# Reading substitutions in a nanobody against a transcriptional regulator

The target is a transcriptional regulator from Pseudomonadota.

Target sequence: MAKSTINQAVRIFYDKAVLPDGGIVEMVIWQVPEPVPPTTHGLKYRLFYGKDGERIVGYDNERGKGDHRHFKSRETAYRFVSSEKLVADFLADVDKARGDA

Starting nanobody, numbered sequentially along the chain: EVQLLESGGGEVQPGGSLRLSCAASGFTISNRWMSWYRQAPGKQREWVSVIFGSGFTDYAESVKGRFTISRDNAKNTLYLQMSSLRAEDTAVYYCTSGGFYNGGFLGLNGYWGQGTLVTVKP

The predicted pose of the binder on its target:
Amino acid sequence: MAKSTINQAVRIFYDKAVLPDGGIVEMVIWQVPEPVPPTTHGLKYRLFYGKDGERIVGYDNERGKGDHRHFKSRETAYRFVSSEKLVADFLADVDKARGDA
Amino acid sequence: EVQLLESGGGEVQPGGSLRLSCAASGFTISNRWMSWYRQAPGKQREWVSVIFGSGFTDYAESVKGRFTISRDNAKNTLYLQMSSLRAEDTAVYYCTSGGFYNGGFLGLNGYWGQGTLVTVKP
């Protein structure tokens, strides 16, 4: 009983908004029992902003590339520091992308 | 009007303990991520701890095992229990709330308090 409960992913953060212009922001973070390869921290996440069926900003580490950032047409490795900074960096990119439009 | 008001700072000996409070008004903290930051004289502001709506907590490495973040949703108040305090913990401590969604005008750290001073003396 106790062993099985310590190996479960736990959703620690979720938020979703549909913006007035139809854009979608969705953020989800899980605490996982094993780091998601190749990362060494214990979080799994997907942070998304898109509009008209197109992803514009994305932060995730679910796709085997480690901590990874998508901004418009650019994709780069992301230097993970903390869950707080992850969300802050994502929201800053969303604000920038919306201001550029 | 949204306000965050920190209290509980003061002078303490090395190895001592303090509990900081952050009373929120104008919004409910129960479903938000809430954080503590600190700023020592002459240094940049640094993150200390976060608590998410789920109850998940995280800490800067420098304070793990010594500081505990918690909240009381009934009192709409965030806490930071500090123990085993050291000289390098001397700083003004700020609480923050995560940003609000407002048609795409997202606040990165949303709301900030005015801070409460913690001084760890020799």

All structures and binding outcomes here are predictions drawn from a modelled interface, not measurements.

## G103D

Q: What happens when G103D puts an aspartate in the nanobody's CDR3 loop?

A: The substitution is predicted to destabilize the complex relative to the starting design. Aspartate adds charge and restricts a flexible backbone, but neither design has a reliable placement on the target, so contacts cannot explain the result.

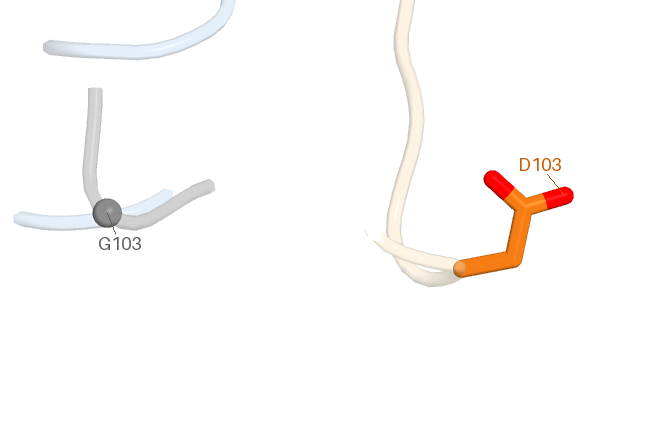
G103D with the old binder laid onto the new pose, the old side chain gray and the new one orange; target residues, blue in close-ups, are too distant to draw. In every panel, a dashed line is a polar contact in that particular model; the text follows the consensus of the predictions, so the two can differ.

## F52K

Q: How does F52K, which trades an aromatic ring in CDR2 for a positive charge, compare with the start?

A: This candidate is expected to be a weaker binder. The binding geometry is uncertain before and after, so a need for a hydrophobic side chain here is only an inference.

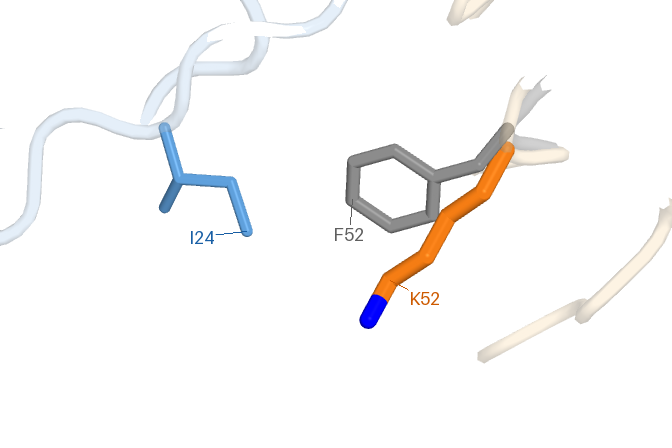
F52K with the target's Ile24, the old binder laid onto the new pose.

## F56R

Q: F56R places arginine at another CDR2 phenylalanine. What follows?

A: The modelled interaction gets weaker than that of the start. Arginine keeps a flat group at its tip but is charged and much more flexible. With no dependable pose for either design, it is unclear which difference matters.

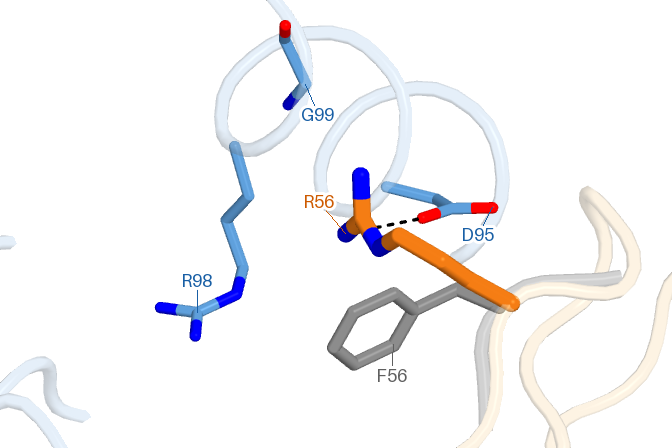
F56R with the target's Asp95, Arg98 and Gly99, the old binder laid onto the new pose.

## F56I

Q: What if the same position takes a hydrophobic side chain, as in F56I?

A: This too is predicted to destabilize the complex, and the pose remains unsettled. Since both a charged and a branched aliphatic replacement fall behind the start, the ring of the binder's Phe56 may matter in itself.

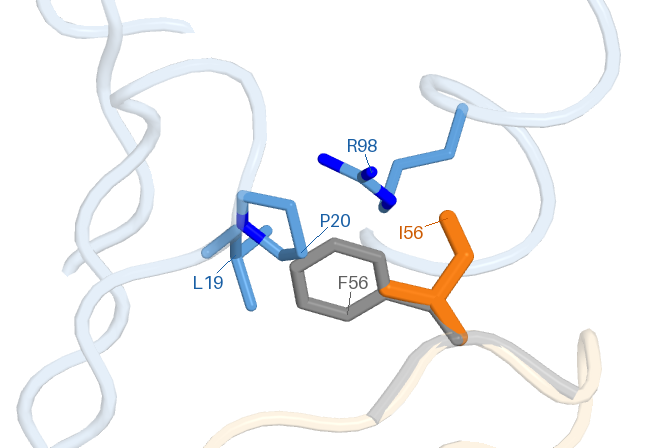
F56I with the target's Leu19, Pro20 and Arg98, the old binder laid onto the new pose.

## L106I

Q: L106I moves the branch point of a CDR3 side chain. Does the prediction respond?

A: The modelled interaction stays about the same. Leucine and isoleucine share their size and hydrophobicity, which may be why, though neither design docks convincingly. The start remains the best design so far.

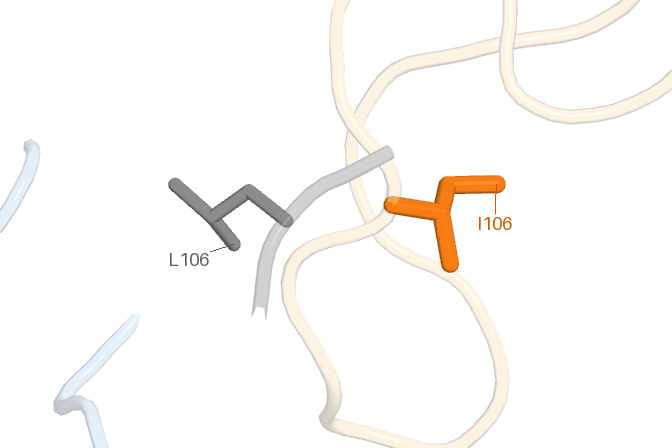
L106I with the old binder laid onto the new pose and no target residue near enough to draw.

## D58H

Q: What is the effect of D58H, which exchanges a CDR2 carboxylate for an imidazole ring?

A: The candidate is expected to be a weaker binder than the start. Histidine is bulkier than aspartate and lacks its negative charge, but neither model is certain enough to tie the loss to a contact.

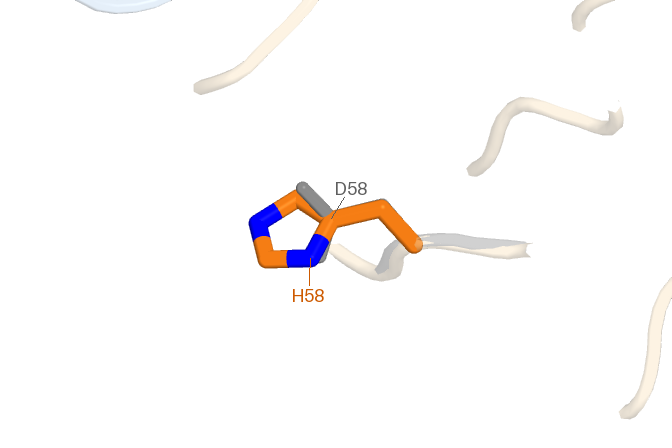
D58H with the old binder laid onto the new pose and no target residue within drawing range.

## F100R

Q: F100R replaces a CDR3 phenylalanine with arginine. How does it fare?

A: It is predicted to stabilize the complex. The nanobody now takes a defined position, with its Arg100 lying against Asp15 on a target strand and forming a salt bridge. Phenylalanine cannot pair with that charge, so the new bridge plausibly helps locate the loop. F100R is carried forward in the best design so far.

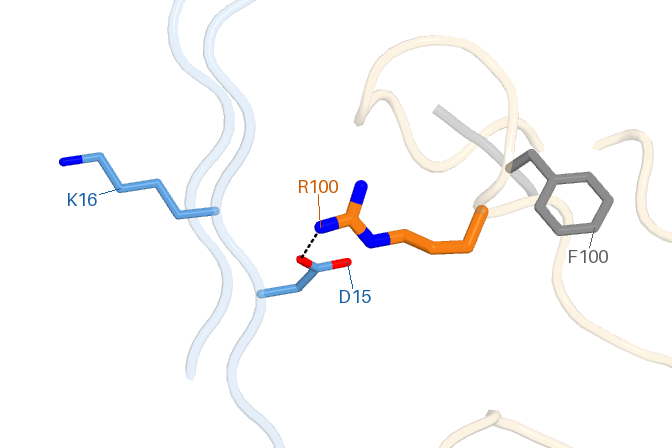
F100R with the target's Asp15 and Lys16.

## V50N

Q: With F100R in place, what does V50N do at the beginning of CDR2?

A: The modelled interaction gets much weaker. The binder's Val50 only grazes Ser83 and Glu84 on a target helix, yet with asparagine the pose becomes uncertain. Such light contacts hardly explain so large a loss; the polar amide may disturb the nanobody's own packing.

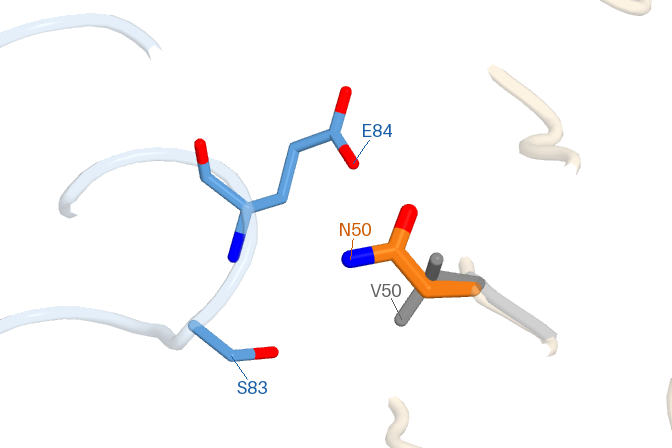
V50N with the target's Ser83 and Glu84, the variant laid onto the earlier design's pose.

## G107E

Q: How does the F100R design respond to G107E, which adds an acidic side chain to CDR3?

A: The substitution is predicted to destabilize the complex. The binder's Gly107 just brushes the target's Leu91, and the glutamate candidate has no trustworthy placement. A charge may be unwelcome near that hydrophobic residue, or the loop may need glycine's backbone freedom.

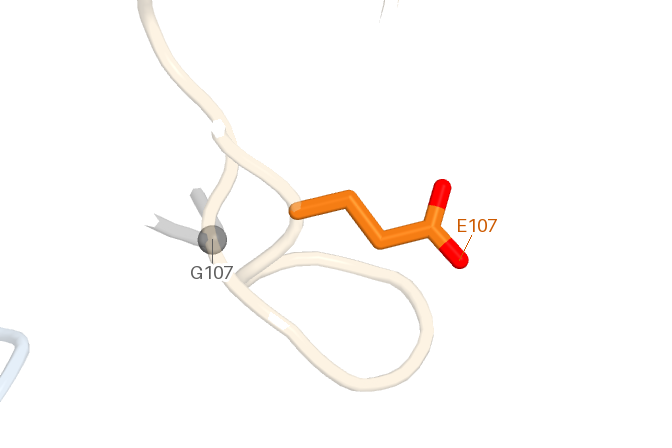
G107E, with no target residue close enough to draw.

## G110A

Q: G110A adds a methyl group near the end of CDR3. What changes?

A: This candidate is expected to be a much stronger binder than the F100R design. Neither glycine nor alanine here keeps steady contact with the target, and the gains appear in CDR2. The binder's Phe52 now meets the target's Ile29, its Phe56 reaches the target's Leu43, and its Asp58 hydrogen bonds to the target's backbone at Ser83.

The effect therefore seems indirect: alanine allows fewer backbone conformations than glycine and may steady CDR3 so that the whole binding face seats better. F100R/G110A becomes the best design so far.

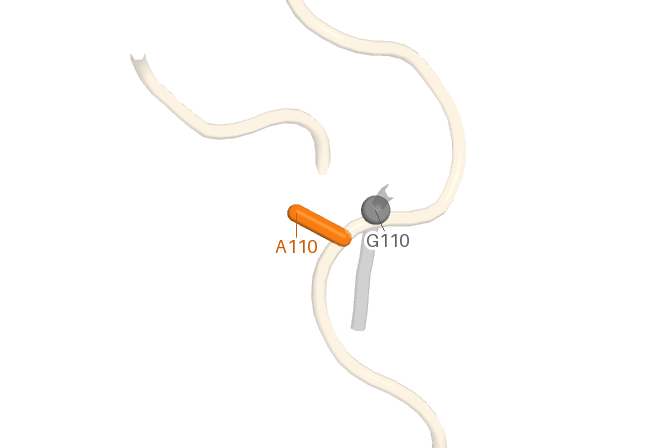
G110A, with no target residue within drawing range.

## F52Y

Q: Starting from F100R/G110A, what comes of adding a hydroxyl to a CDR2 ring with F52Y?

A: The modelled interaction gets far weaker. The binder's Phe52 nestles among the target's Ile12, Phe13, Ile29 and Ser83, whereas the tyrosine candidate has no well-defined pose. This mostly nonpolar site may offer neither room nor a partner for a hydroxyl. A dislike of polar groups here would also fit F52K.

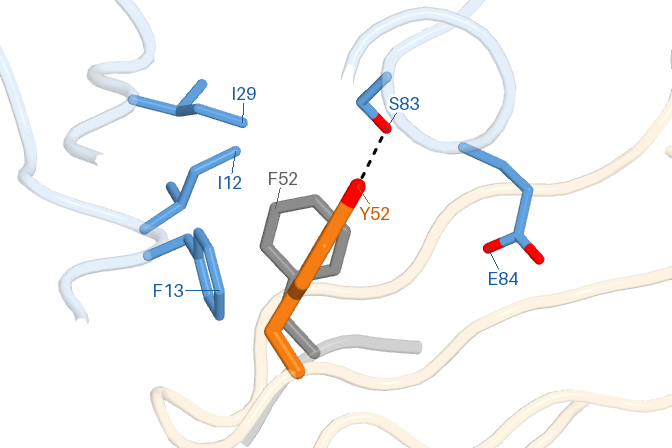
F52Y with the target's Ile12, Phe13, Ile29, Ser83 and Glu84.

## F56L

Q: F56L swaps a CDR2 ring for leucine. How does it compare with the best design so far?

A: It is predicted to destabilize the complex greatly. The binder's Phe56 rests against Ile12, Gln31 and Leu43 on the target's strands, and with leucine the placement is no longer reliable. Arginine, isoleucine and leucine all fall short here, suggesting that a broad hydrophobic ring is needed to span this patch.

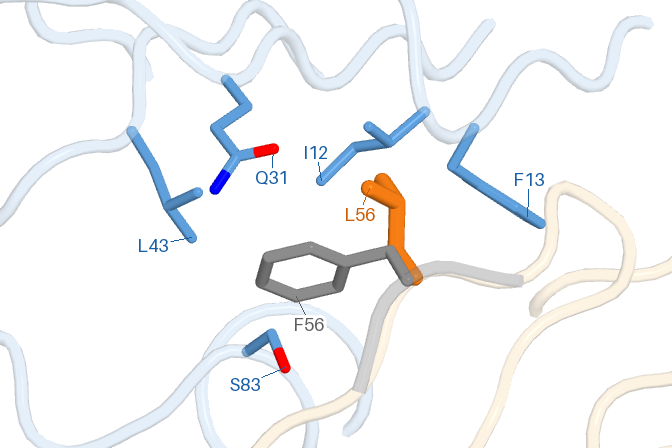
F56L with the target's Ile12, Phe13, Gln31, Leu43 and Ser83, the variant laid onto the earlier design's pose.

## L108R

Q: What happens when L108R brings another arginine into CDR3?

A: The candidate is expected to be a much weaker binder. The nanobody's Leu108 lies against Val87 and Ala88 on the target helix. Arginine finds no lasting contact, and the binder's Trp33 also loses its packing with the target's Ser83. Unlike Arg100, which meets an acid, this arginine replaces a residue facing nonpolar surface, where a charge is probably costly to bury.

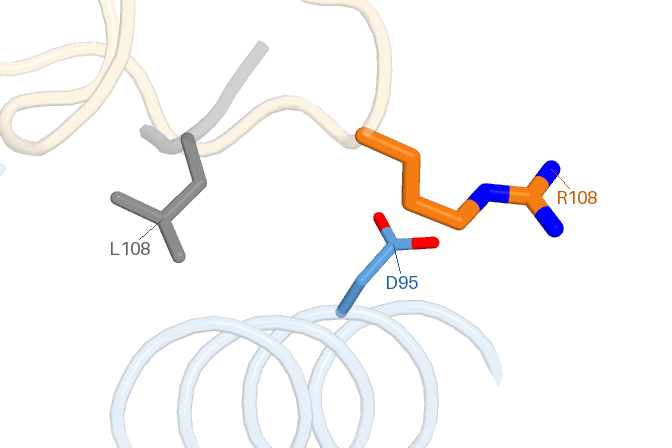
L108R with the target's Asp95, the old binder laid onto the new pose.

## W33M

Q: In CDR1, W33M exchanges tryptophan for methionine. What is the result?

A: The modelled interaction becomes much weaker. The binder's Trp33 touches the target's Phe13, Ser83, Glu84 and Val87 and hydrogen bonds to Glu84; methionine keeps only the Val87 contact. The binder's Val50 gains packing against Glu84, but its Phe52 parts from the target's Ile12 and Ile29, and its Phe56 from the target's Leu43.

The rigid indole seems to bridge strand and helix while supplying a hydrogen bond donor, a combination that methionine cannot offer.

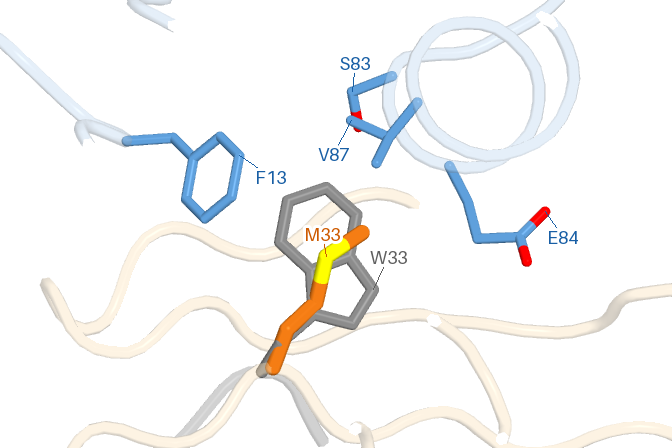
W33M with the target's Phe13, Ser83, Glu84 and Val87.

## L108G

Q: What if L108G removes that CDR3 leucine's side chain altogether?

A: The substitution is predicted to destabilize the complex sharply. Packing against the target's Val87 and Ala88 gives way to a faint touch on its Leu91, and the nanobody shifts. The binder's Trp33 loses the target's Ser83, and its Phe52 loses the target's Ile29. Together with L108R, this suggests that hydrophobic bulk on the helix helps hold the wider interface in register.

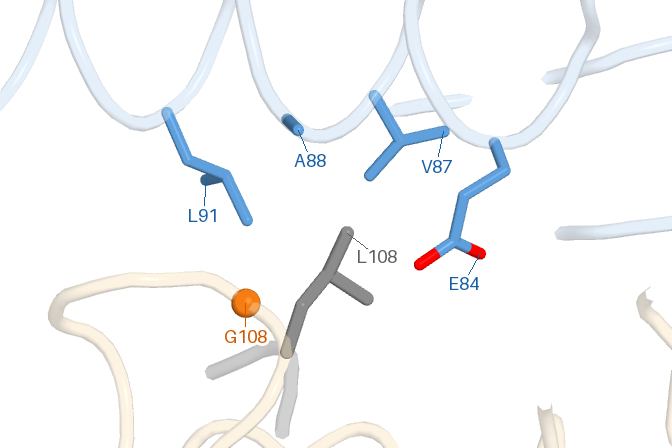
L108G with the target's Glu84, Val87, Ala88 and Leu91.

## D58Q

Q: D58Q gives CDR2 a longer, neutral side chain that can still hydrogen bond. Which way does the prediction go?

A: This candidate is expected to be a far weaker binder. Like aspartate, glutamine hydrogen bonds to the target's Ser83, backbone included, and it adds packing there. The pose moves, however. The binder's Tyr101 gains contact with the target's Leu91 and Asp95, including a hydrogen bond to the latter, while its Phe52 leaves the target's Ile29 and its Ser54 loses a hydrogen bond to the target's Ile12 backbone.

The new contacts apparently do not repay those lost along the strands. Aspartate's short reach or its charge may set the alignment, which would fit D58H too.

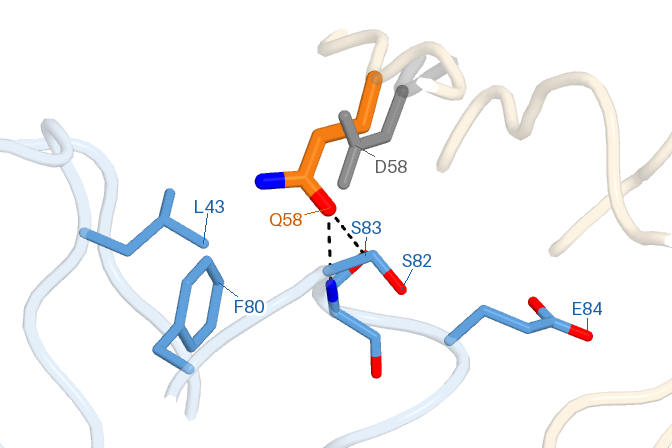
D58Q with the target's Leu43, Phe80, Ser82, Ser83 and Glu84.

## S54W

Q: How does a large aromatic side chain fare in CDR2 with S54W?

A: The modelled interaction gets much weaker. The binder's Ser54 sits against the target's Ile12 and hydrogen bonds to its backbone, while the tryptophan candidate cannot be placed with confidence. An indole is probably too large for such a close approach to the strand.

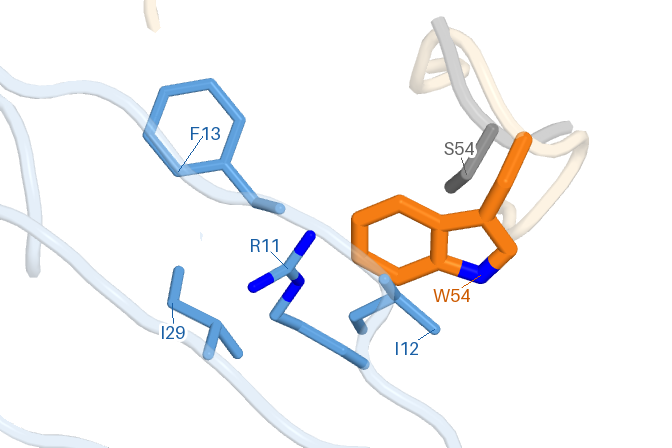
S54W with the target's Arg11, Ile12, Phe13 and Ile29, the variant laid onto the earlier design's pose.

## S54D

Q: And what does S54D do, with a small acidic side chain at the same position?

A: It is predicted to destabilize the complex severely, again leaving no clear pose. Serine's hydroxyl can donate a hydrogen bond, whereas a charged aspartate can only accept one and may be poorly matched to the target's backbone at Ile12. Both substitutions at this position point toward a small, neutral, polar residue.

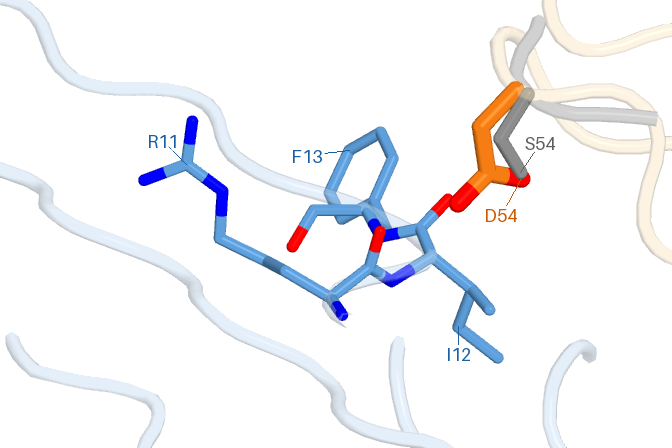
S54D with the target's Arg11, Ile12 and Phe13, the variant laid onto the earlier design's pose.

## The resulting design and what the target wants

The highest-ranked design in the series carries F100R/G110A. Its interface is modelled with confidence, and it is expected to be a much stronger binder than the start.

Final sequence: EVQLLESGGGEVQPGGSLRLSCAASGFTISNRWMSWYRQAPGKQREWVSVIFGSGFTDYAESVKGRFTISRDNAKNTLYLQMSSLRAEDTAVYYCTSGGRYNGGFLGLNAYWGQGTLVTVKP

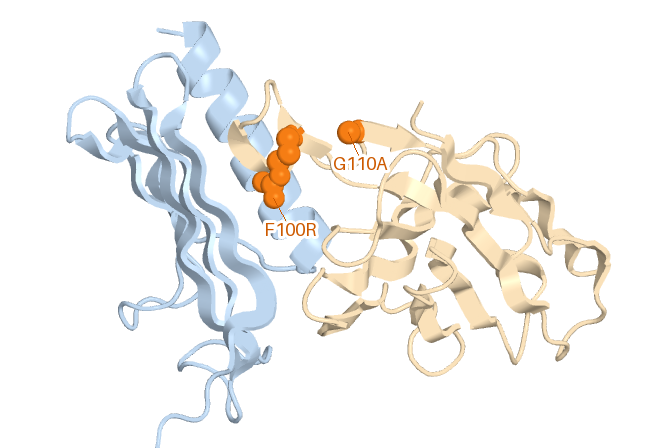
The whole final complex, with the target pale blue, the binder pale orange and the side chains changed by F100R/G110A as orange spheres.

The predictions favor an aromatic core against the target's strands and adjoining helix. The binder's Trp33 spans the target's Phe13, Ser83, Glu84 and Val87, while its Phe52 and Phe56 cover the patch around the target's Ile12, Ile29 and Leu43. In CDR3, Leu108 supplies hydrophobic bulk against the target's Val87 and Ala88.

Around that core, they favor closely matched polar side chains on the binder: a small Ser54 for the backbone of the target's Ile12, a short acidic Asp58 for the target's Ser83, and a positive Arg100 for the target's Asp15. Ala110, Val50 and Gly107 are each preferred over the alternative tried, despite little or no direct contact.

Other binder residues contribute in the model without having been varied. Ser35 and the framework's Tyr37 hydrogen bond to the target's Glu84, Trp47 lies against the target's Ser82 and Glu84, and Phe105 covers the target's Leu19, Val25 and Leu91. The binder's Leu106 meets the target's Phe13 and hydrogen bonds through its own backbone to the target's Asp15; isoleucine there makes little difference, but is tested only in the uncertain starting design.

The predictions disfavor polar groups at binder positions 50 and 52, non-aromatic replacements at 33 and 56, bulk or negative charge at 54, longer side chains at 58, acids in place of Gly103 or Gly107, and either positive charge or an empty space at 108. Even a conservative substitution can be costly in these models, so the favored side chain matches its patch of target in shape as well as chemistry.